# Fitting a minibinder to a tetratricopeptide repeat protein

The surface in question is a stretch of helices and neighbouring loops, where aliphatic, aromatic and charged side chains lie close together. It belongs to a tetratricopeptide repeat-containing protein from unclassified Candidatus Kentron, and the sequence shown may be a single domain.

Target: MRYRRRDPNNPVLMRAIAQYLDGISDYDEALEEVHELLQVAPDWFMAHNQAGYIKHETRPEETKEHYEKVVSLRPDHYIGYYNLACVYALANEFDKAIEYLETIVDRDDLTESYRIHGWNMDKDSDFDELKKSDKHAKRFAEIAGILNAGRGA

Starting binder, a 71-residue minibinder: SEKVDKVADEFKEIYRKLKSGEMSSMEAKKAIMKKKEETSLEDMVEVFQQLLDDDDDDIRDMLDYLLLFPR

In silico complex, binder last:
């Protein structure tokens, strides 16, 4: 049964519902809600971010397309680049994952976006296998140090 | 409801402190995540609807911020 809504086409509300449904593992309902969200707000970067997150286990190529759309819609926001790094890290494509993290640290606007909005990438399990790679672990730690500098001060 | 009003007011206060520099980004994230974890979906839907009714650009920016956090 769908939850009661005063404004059924409000995209912020639809995203919140999709996020909750995914959080309780109601994947079919979460997917339906986020697809409706994309019909209402096809150019809102958070709609694509949510869709990518919901699809990441079952539809990874669609997830990548959604996060590429996030980057296109908000090239100044870290979240699309970060989530693409996660996609590639989970696919064991560590060179590409590092490339996207490098993009964040190399641009002041993206570094600032990460420092304001981001959570601690050292605690993100999506990078667990990348951190075990002798080739990539040191650079990952350097990037995390740069991005986390001054946070919590 | 009274619970919904309190949660909405708490989010507004957290966001105000974040913008003024009284609260760090990490402190704000922790407070927001704790409140989301303590609040049922039905109440959170009502909180978001109440915040959207304010028709304020600062509230819209706050909602975008609140919705970026991982679950």
């Amino acid at each position: 049964m769908r939850y009661r809504r005063r404004d059924p086409n409000n995209p912020v509300l639809m995203r919140a519902i999709a996020q909750y449904l995914d959080g309780i593992s109601d994947y079919d309902e979460a997917l339906e809600e986020v697809h409706e969200l994309l019909q209402v707000a096809p150019d809102w970067f958070m709609a694509h971010n949510q869709a990518g997150y919901i699809k990441h286990e079952t539809r990874p190529e669609e997830t990548k397309e959604h996060y590429e759309k996030v980057v296109s819609l908000r090239p100044d926001h870290y979240i699309g680049y970060y989530n693409l790094a996660c996609v590639y890290a989970l696919a064991n494509e560590f060179d590409k994952a590092i490339e996207y993290l490098e993009t964040i640290v190399d641009r002041d606007d993206l570094t600032e976006s990460y420092r304001i909005h981001g959570w601690n990438m050292d605690k993100d399990s999506d990078f667990d296998e990348l951190k075990k790679s002798d080739k990539h672990a040191k650079r990952f730690a350097e990037i995390a140090g740069i991005l986390n500098a001054g946070r919590g001060a | 409801s009274e619970k919904v009003d309190k949660v909405a007011d708490e989010f507004k206060e957290i966001y105000r402190k974040l913008k003024s520099g009284e609260m760090s980004s990490m402190e704000a994230k922790k407070a927001i995540m704790k409140k989301k974890e303590e609040t049922s979906l039905e109440d959170m839907v009502e909180v978001f609807q109440q915040l959207l009714d304010d028709d304020d650009d600062d509230i819209r920016d706050m909602l975008d911020y609140l919705l970026l956090f991982p679950r």

Every structure and every verdict on binding here comes from computation, not experiment. Each round makes one substitution in the current lead, and only an improvement is carried forward.

## The binder's third helix

Q: Round 1 tries Q50R in helix 3. The starting binder has no reliable placement on the target, so Gln50 has no known partner. Is the prediction a gain, a loss or a wash?

A: A wash. The added positive charge leaves the placement unresolved.

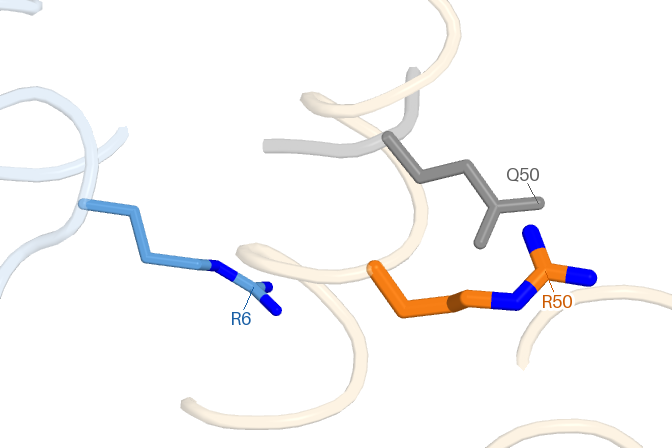
Q50R near target Arg6, with the old side chain gray, the new one orange and target residues blue, as in all close-ups. Each close-up shows one of several predicted models, with close polar atoms joined by dashes; only those that persist from model to model count as bonds in the text.

Q: Round 2 tries E42W, where binder Glu42 likewise has no assignable contacts. Would the binder be expected to bind better or worse?

A: Neither; it should be similar. Tryptophan offers plenty of surface to bury, but no trustworthy complex emerges.

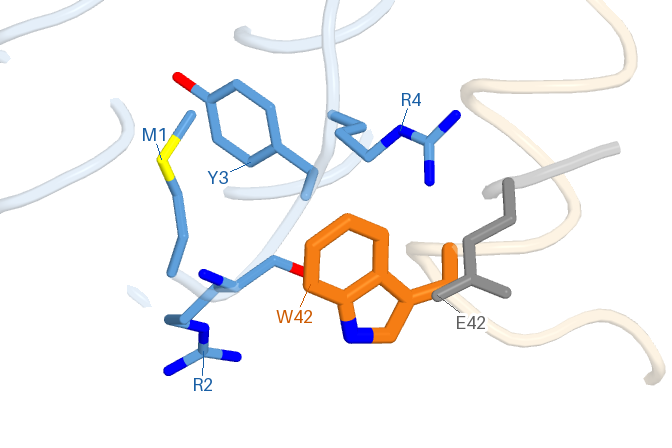
E42W with target Met1, Arg2, Tyr3 and Arg4.

Q: Round 3 tries L52Y, again with the old residue's partners unknown. Where does its predicted binding stand relative to the current lead?

A: Level. The docking stays uncertain, so this says little about what position 52 prefers.

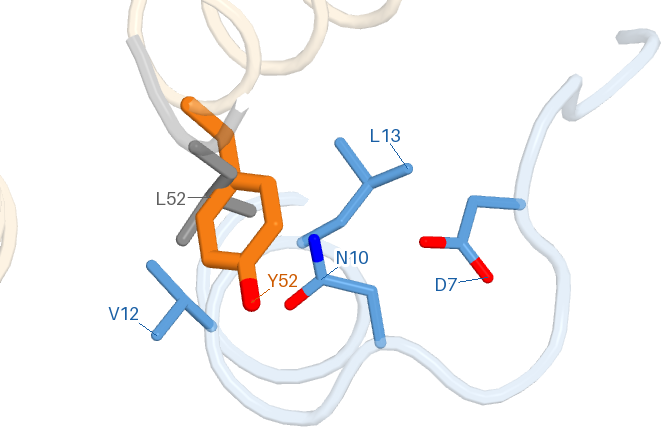
L52Y with target Asp7, Asn10, Val12 and Leu13.

Q: Round 4 tries L41K, and binder Leu41 has no established contacts either. Does predicted binding, such as it is, survive intact?

A: Yes, and it improves greatly, making this the current lead. Lys41 lies against target Met1, Tyr3, Tyr20, Leu21 and Ile24, and forms salt bridges with Asp26 and Glu29. Lysine probably suits this spot because its hydrocarbon stem covers the apolar patch while its charged tip reaches the acids, which leucine cannot pair with.

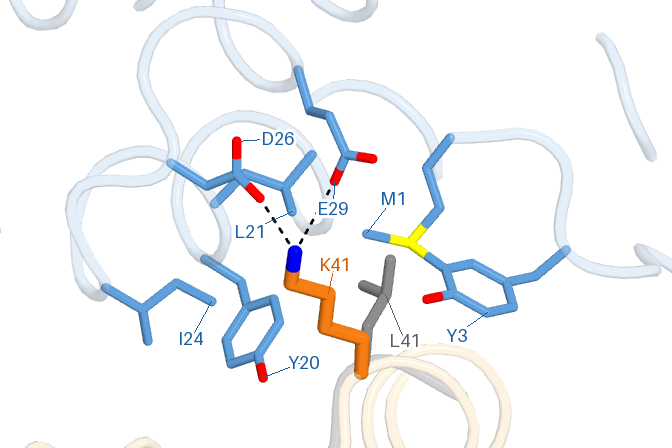
L41K on superimposed binder models, with target Met1, Tyr3, Tyr20, Leu21, Ile24, Asp26 and Glu29.

## The binder's other helices

Q: Round 5 tries L18K in helix 1, where Leu18 makes no consistent contact with the target. Gain, loss or wash in the model?

A: A large loss. Lys18 finds no partner either, and contacts vanish elsewhere: binder Ser25 with target Trp119, Phe48 with Ile17, and Gln49 with Arg6. The effect looks indirect; perhaps a charge here disturbs the packing of the binder's own helices.

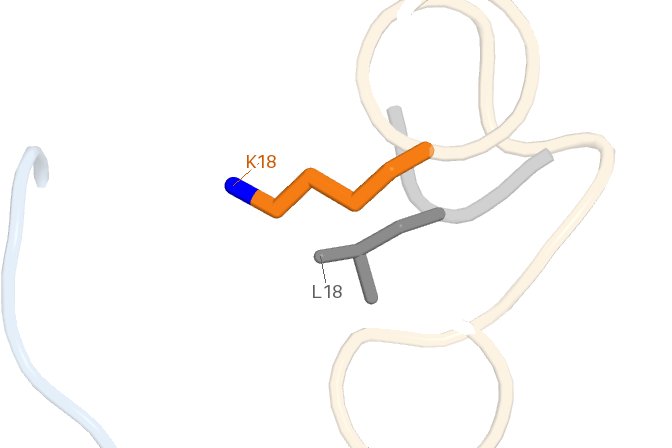
L18K, with no target residue near enough to draw.

Q: Round 6 tries D64P in helix 4. Binder Asp64 forms a salt bridge with target Arg15 and rests against Met46. Is predicted binding better or worse?

A: Much worse. Pro64 only grazes Arg15. Proline removes the charge and also the backbone NH that a helix needs for hydrogen bonding, so a distorted helix is a plausible cause.

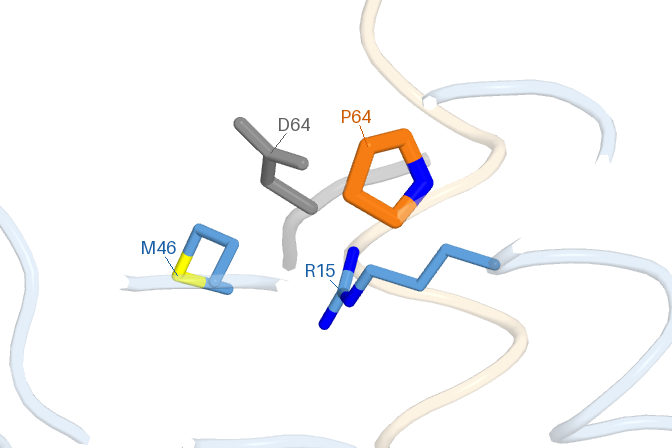
D64P with target Arg15 and Met46.

Q: Round 7 tries S25G in helix 2, where Ser25 leans on target Trp119. Where does the model place it against the current lead?

A: Level. Gly25 hardly reaches the tryptophan, which suggests that the serine's small contact contributes little.

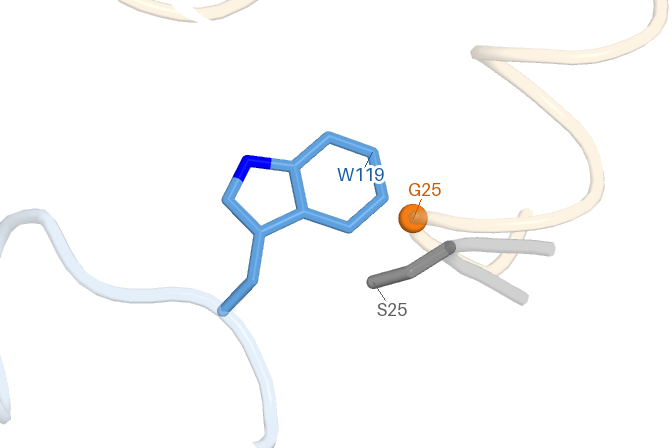
S25G with target Trp119.

Q: Round 8 tries K36F, also in helix 2, where Lys36 lies against target Tyr20. Does computed binding come through intact?

A: Yes, with a large improvement, and L41K/K36F becomes the current lead. Phe36 still meets Tyr20, where a ring probably offers a broader, firmer surface than a flexible lysine. Binder Leu18 and Ala28 now reach target Trp119, and Lys19 hydrogen-bonds to the backbone of Ile116, although Asp64 leaves Met46. Some of the benefit may therefore come from reseating the whole binder.

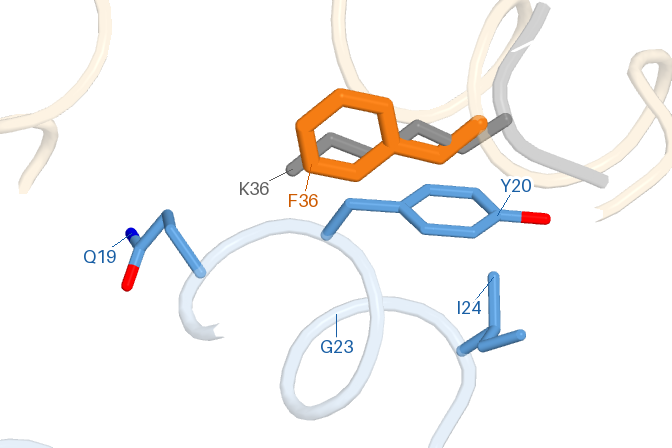
K36F with target Gln19, Tyr20, Gly23 and Ile24.

## Around target Arg6 and Trp119

Q: Round 9 tries E46D. Binder Glu46 forms a salt bridge with target Arg6. Is that a predicted gain, loss or wash?

A: A wash. The shorter Asp46 keeps no lasting contact, so this bridge seems dispensable, as exposed ion pairs often are.

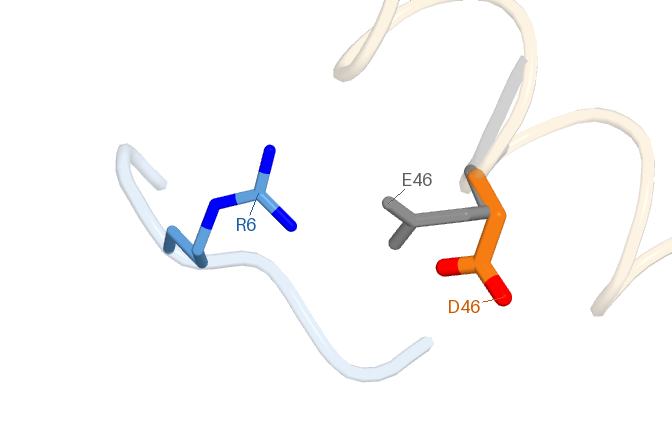
E46D with target Arg6.

Q: Round 10 tries L18I, with binder Leu18 now resting on target Trp119. Should binding be better or worse in the model?

A: Neither. Ile18 keeps that contact, though binder Tyr65 loses its hydrogen bond to the backbone of target Gly118. Together with L18K in the earlier lead, this suggests that staying hydrophobic matters more here than exact shape.

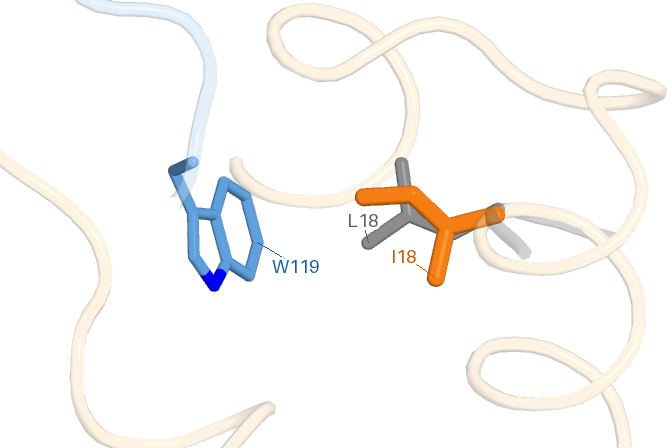
L18I with target Trp119.

Q: Round 11 tries Q50E, where binder Gln50 just brushes target Arg6. How does its expected binding stand beside the current lead?

A: Level. Glu50 also only skims Arg6. An opposite charge nearby apparently earns little without the geometry for a salt bridge.

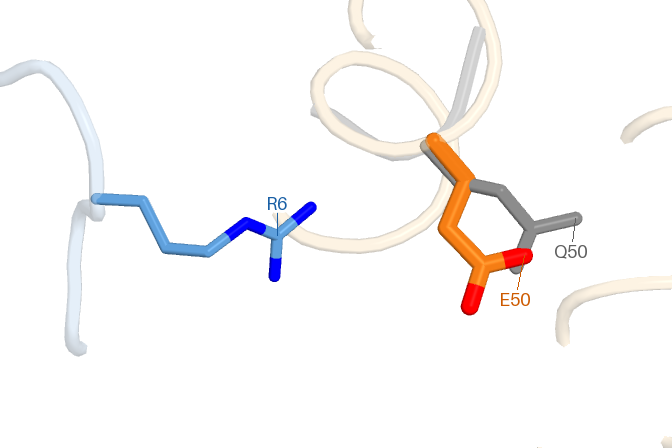
Q50E with target Arg6.

Q: Round 12 tries F69H in the binder's tail, where Phe69 sits against target Gln19 and Trp119. Does predicted binding hold up?

A: No, it weakens. His69 touches Trp119 and hydrogen-bonds to it, but gives up Gln19. Binder Leu63 and Asp64 gain contacts with target Arg15 and Met46, respectively, while Leu18 and Ala28 leave Trp119 and Lys19 leaves Ile116. The smaller, more polar ring probably fills this space less well, even with its hydrogen bond.

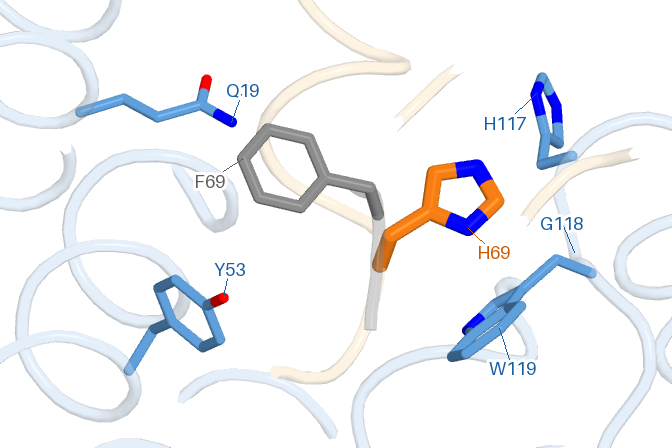
F69H with target Gln19, Tyr53, His117, Gly118 and Trp119.

## The face around target Ala16 and its margins

Q: Round 13 tries F48T in helix 3. Binder Phe48 covers target Ala16, Ile17 and Tyr20. Does the model call it a gain, a loss or a wash?

A: A loss. Thr48 touches only Leu13. Binder Lys41 slips off target Leu21 and Ile24, and Ile32 off Trp119, despite new contacts for Phe36 and Phe69. Threonine seems too small, and possibly too polar, for this hydrophobic patch.

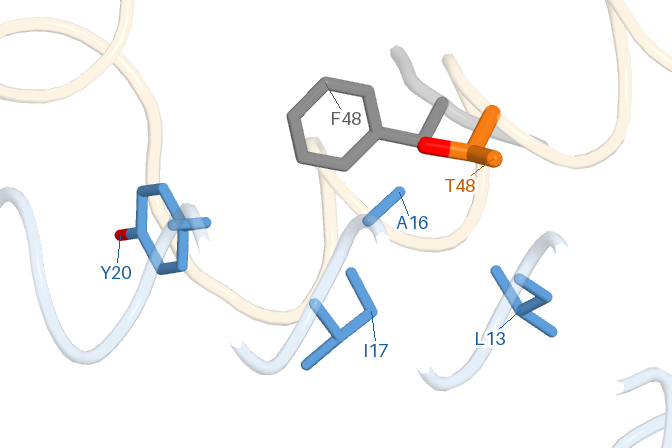
F48T with target Leu13, Ala16, Ile17 and Tyr20.

Q: Round 14 tries F48V, replacing the same ring over target Ala16, Ile17 and Tyr20. Better or worse, by prediction?

A: Worse. Val48 reaches Leu13 and Ala16 but misses Ile17 and Tyr20. Binder Leu18 and Ile32 leave target Trp119, while Phe36 and Leu63 pick up contacts. Valine is about threonine's size but apolar, so lost bulk is the likelier explanation for both results.

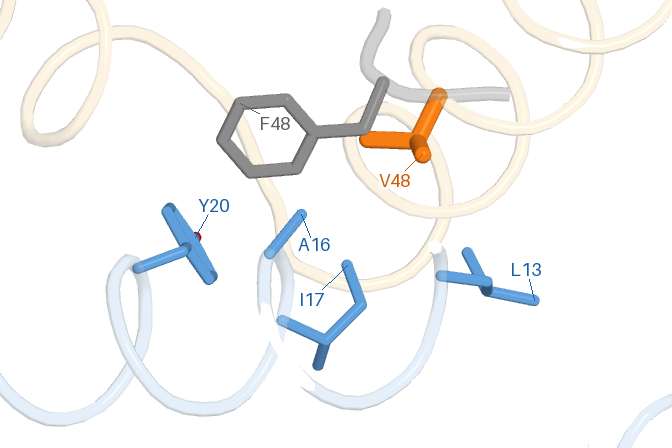
F48V with target Leu13, Ala16, Ile17 and Tyr20.

Q: Round 15 tries F69P, exchanging the binder ring that meets target Gln19 and Trp119. Where does this variant stand in computed binding?

A: Behind the current lead. Pro69 touches Gln19 and Tyr53, and its backbone hydrogen-bonds to Tyr53. However, it loses Trp119, as do binder Ile32 and Tyr65. Both replacements at position 69 thin out the packing around that tryptophan, which suggests that a large apolar ring helps hold it together.

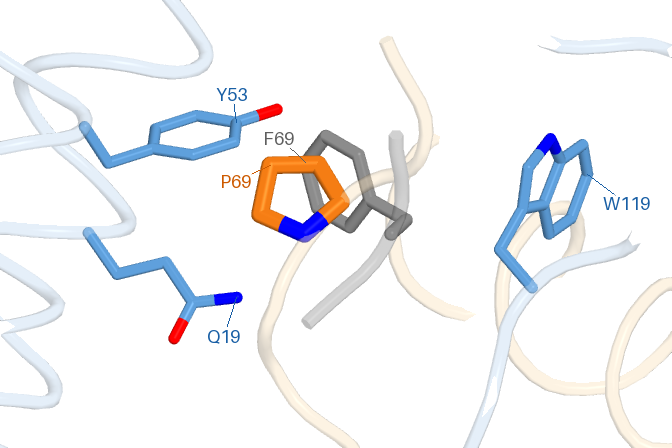
F69P with target Gln19, Tyr53 and Trp119.

Q: Round 16 tries D64N, where binder Asp64 pairs with target Arg15. Does modelled binding survive intact?

A: Yes, about unchanged. Asn64 trades the salt bridge for a backbone hydrogen bond to Arg15 and contacts with Val12, Trp44 and Met46. Around target Trp119, binder Met26 moves in as Leu18 and Ala28 move away. The charge appears replaceable, which points to the backbone as the trouble with D64P, although that round used an earlier lead.

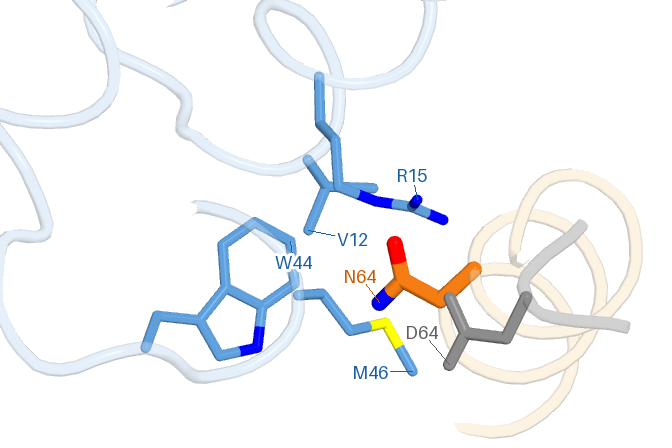
D64N with target Val12, Arg15, Trp44 and Met46.

Q: Round 17 tries D53Q in helix 3, where Asp53 forms a salt bridge with target Arg6. Is a gain, a loss or a wash expected?

A: A wash. Gln53 makes only glancing contact with Arg6. As with Glu46, this bridge seems expendable by itself; removing both is untested.

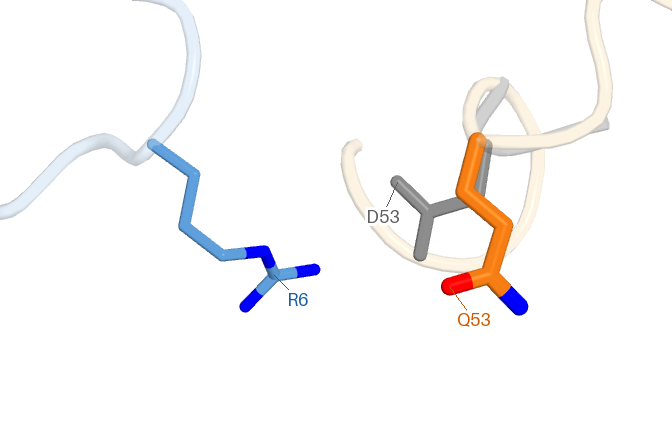
D53Q with target Arg6.

Q: Round 18 tries M44F. Binder Met44, in helix 3, rests on target Tyr20. Would predicted binding be better or worse?

A: Much worse. Phe44 touches both Tyr20 and Ala16, and a few contacts appear elsewhere, but binder Lys41 loses target Leu21 and Ile24, and Lys19 loses its bond to Ile116. The rigid ring may crowd a space that methionine can bend to fit, shifting Lys41 off part of its patch.

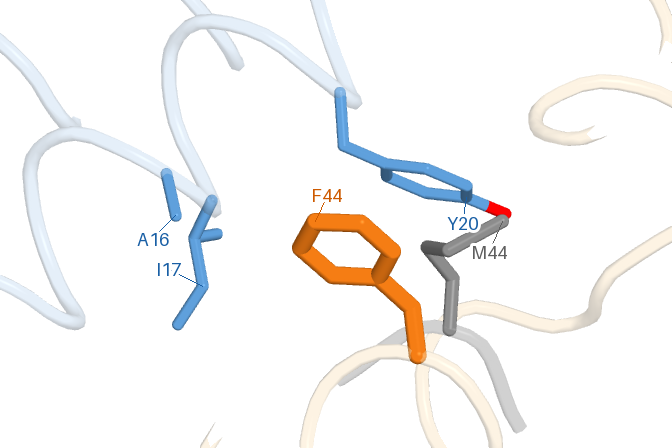
M44F with target Ala16, Ile17 and Tyr20.

## What this surface asks of a binder

The best design is L41K/K36F, with a confidently modelled interface and far better predicted binding than the start.

Final sequence: SEKVDKVADEFKEIYRKLKSGEMSSMEAKKAIMKKFEETSKEDMVEVFQQLLDDDDDDIRDMLDYLLLFPR

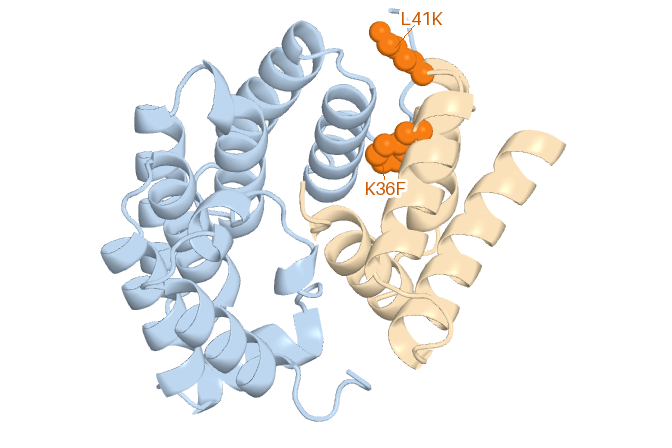
The final complex, with the target pale blue, the binder pale orange and the side chains that differ from the start as orange spheres.

The predictions favor a binder built around target Tyr20. Binder position 41 does well with lysine, which spans the apolar patch to reach target Asp26 and Glu29. Phenylalanine suits position 36 against Tyr20 and position 48 over Ala16, Ile17 and Tyr20, while position 44 prefers flexible methionine to a ring.

Around target Trp119, the models favor phenylalanine at binder position 69 and leucine or isoleucine at 18. They are tolerant of the single changes tried at 25, 46, 50 and 53, and accept aspartate or asparagine at 64.

They argue against small side chains at binder position 48, histidine or proline at 69, lysine at 18, proline at 64 and phenylalanine at 44. A new contact is best judged by what it does to the rest of the interface.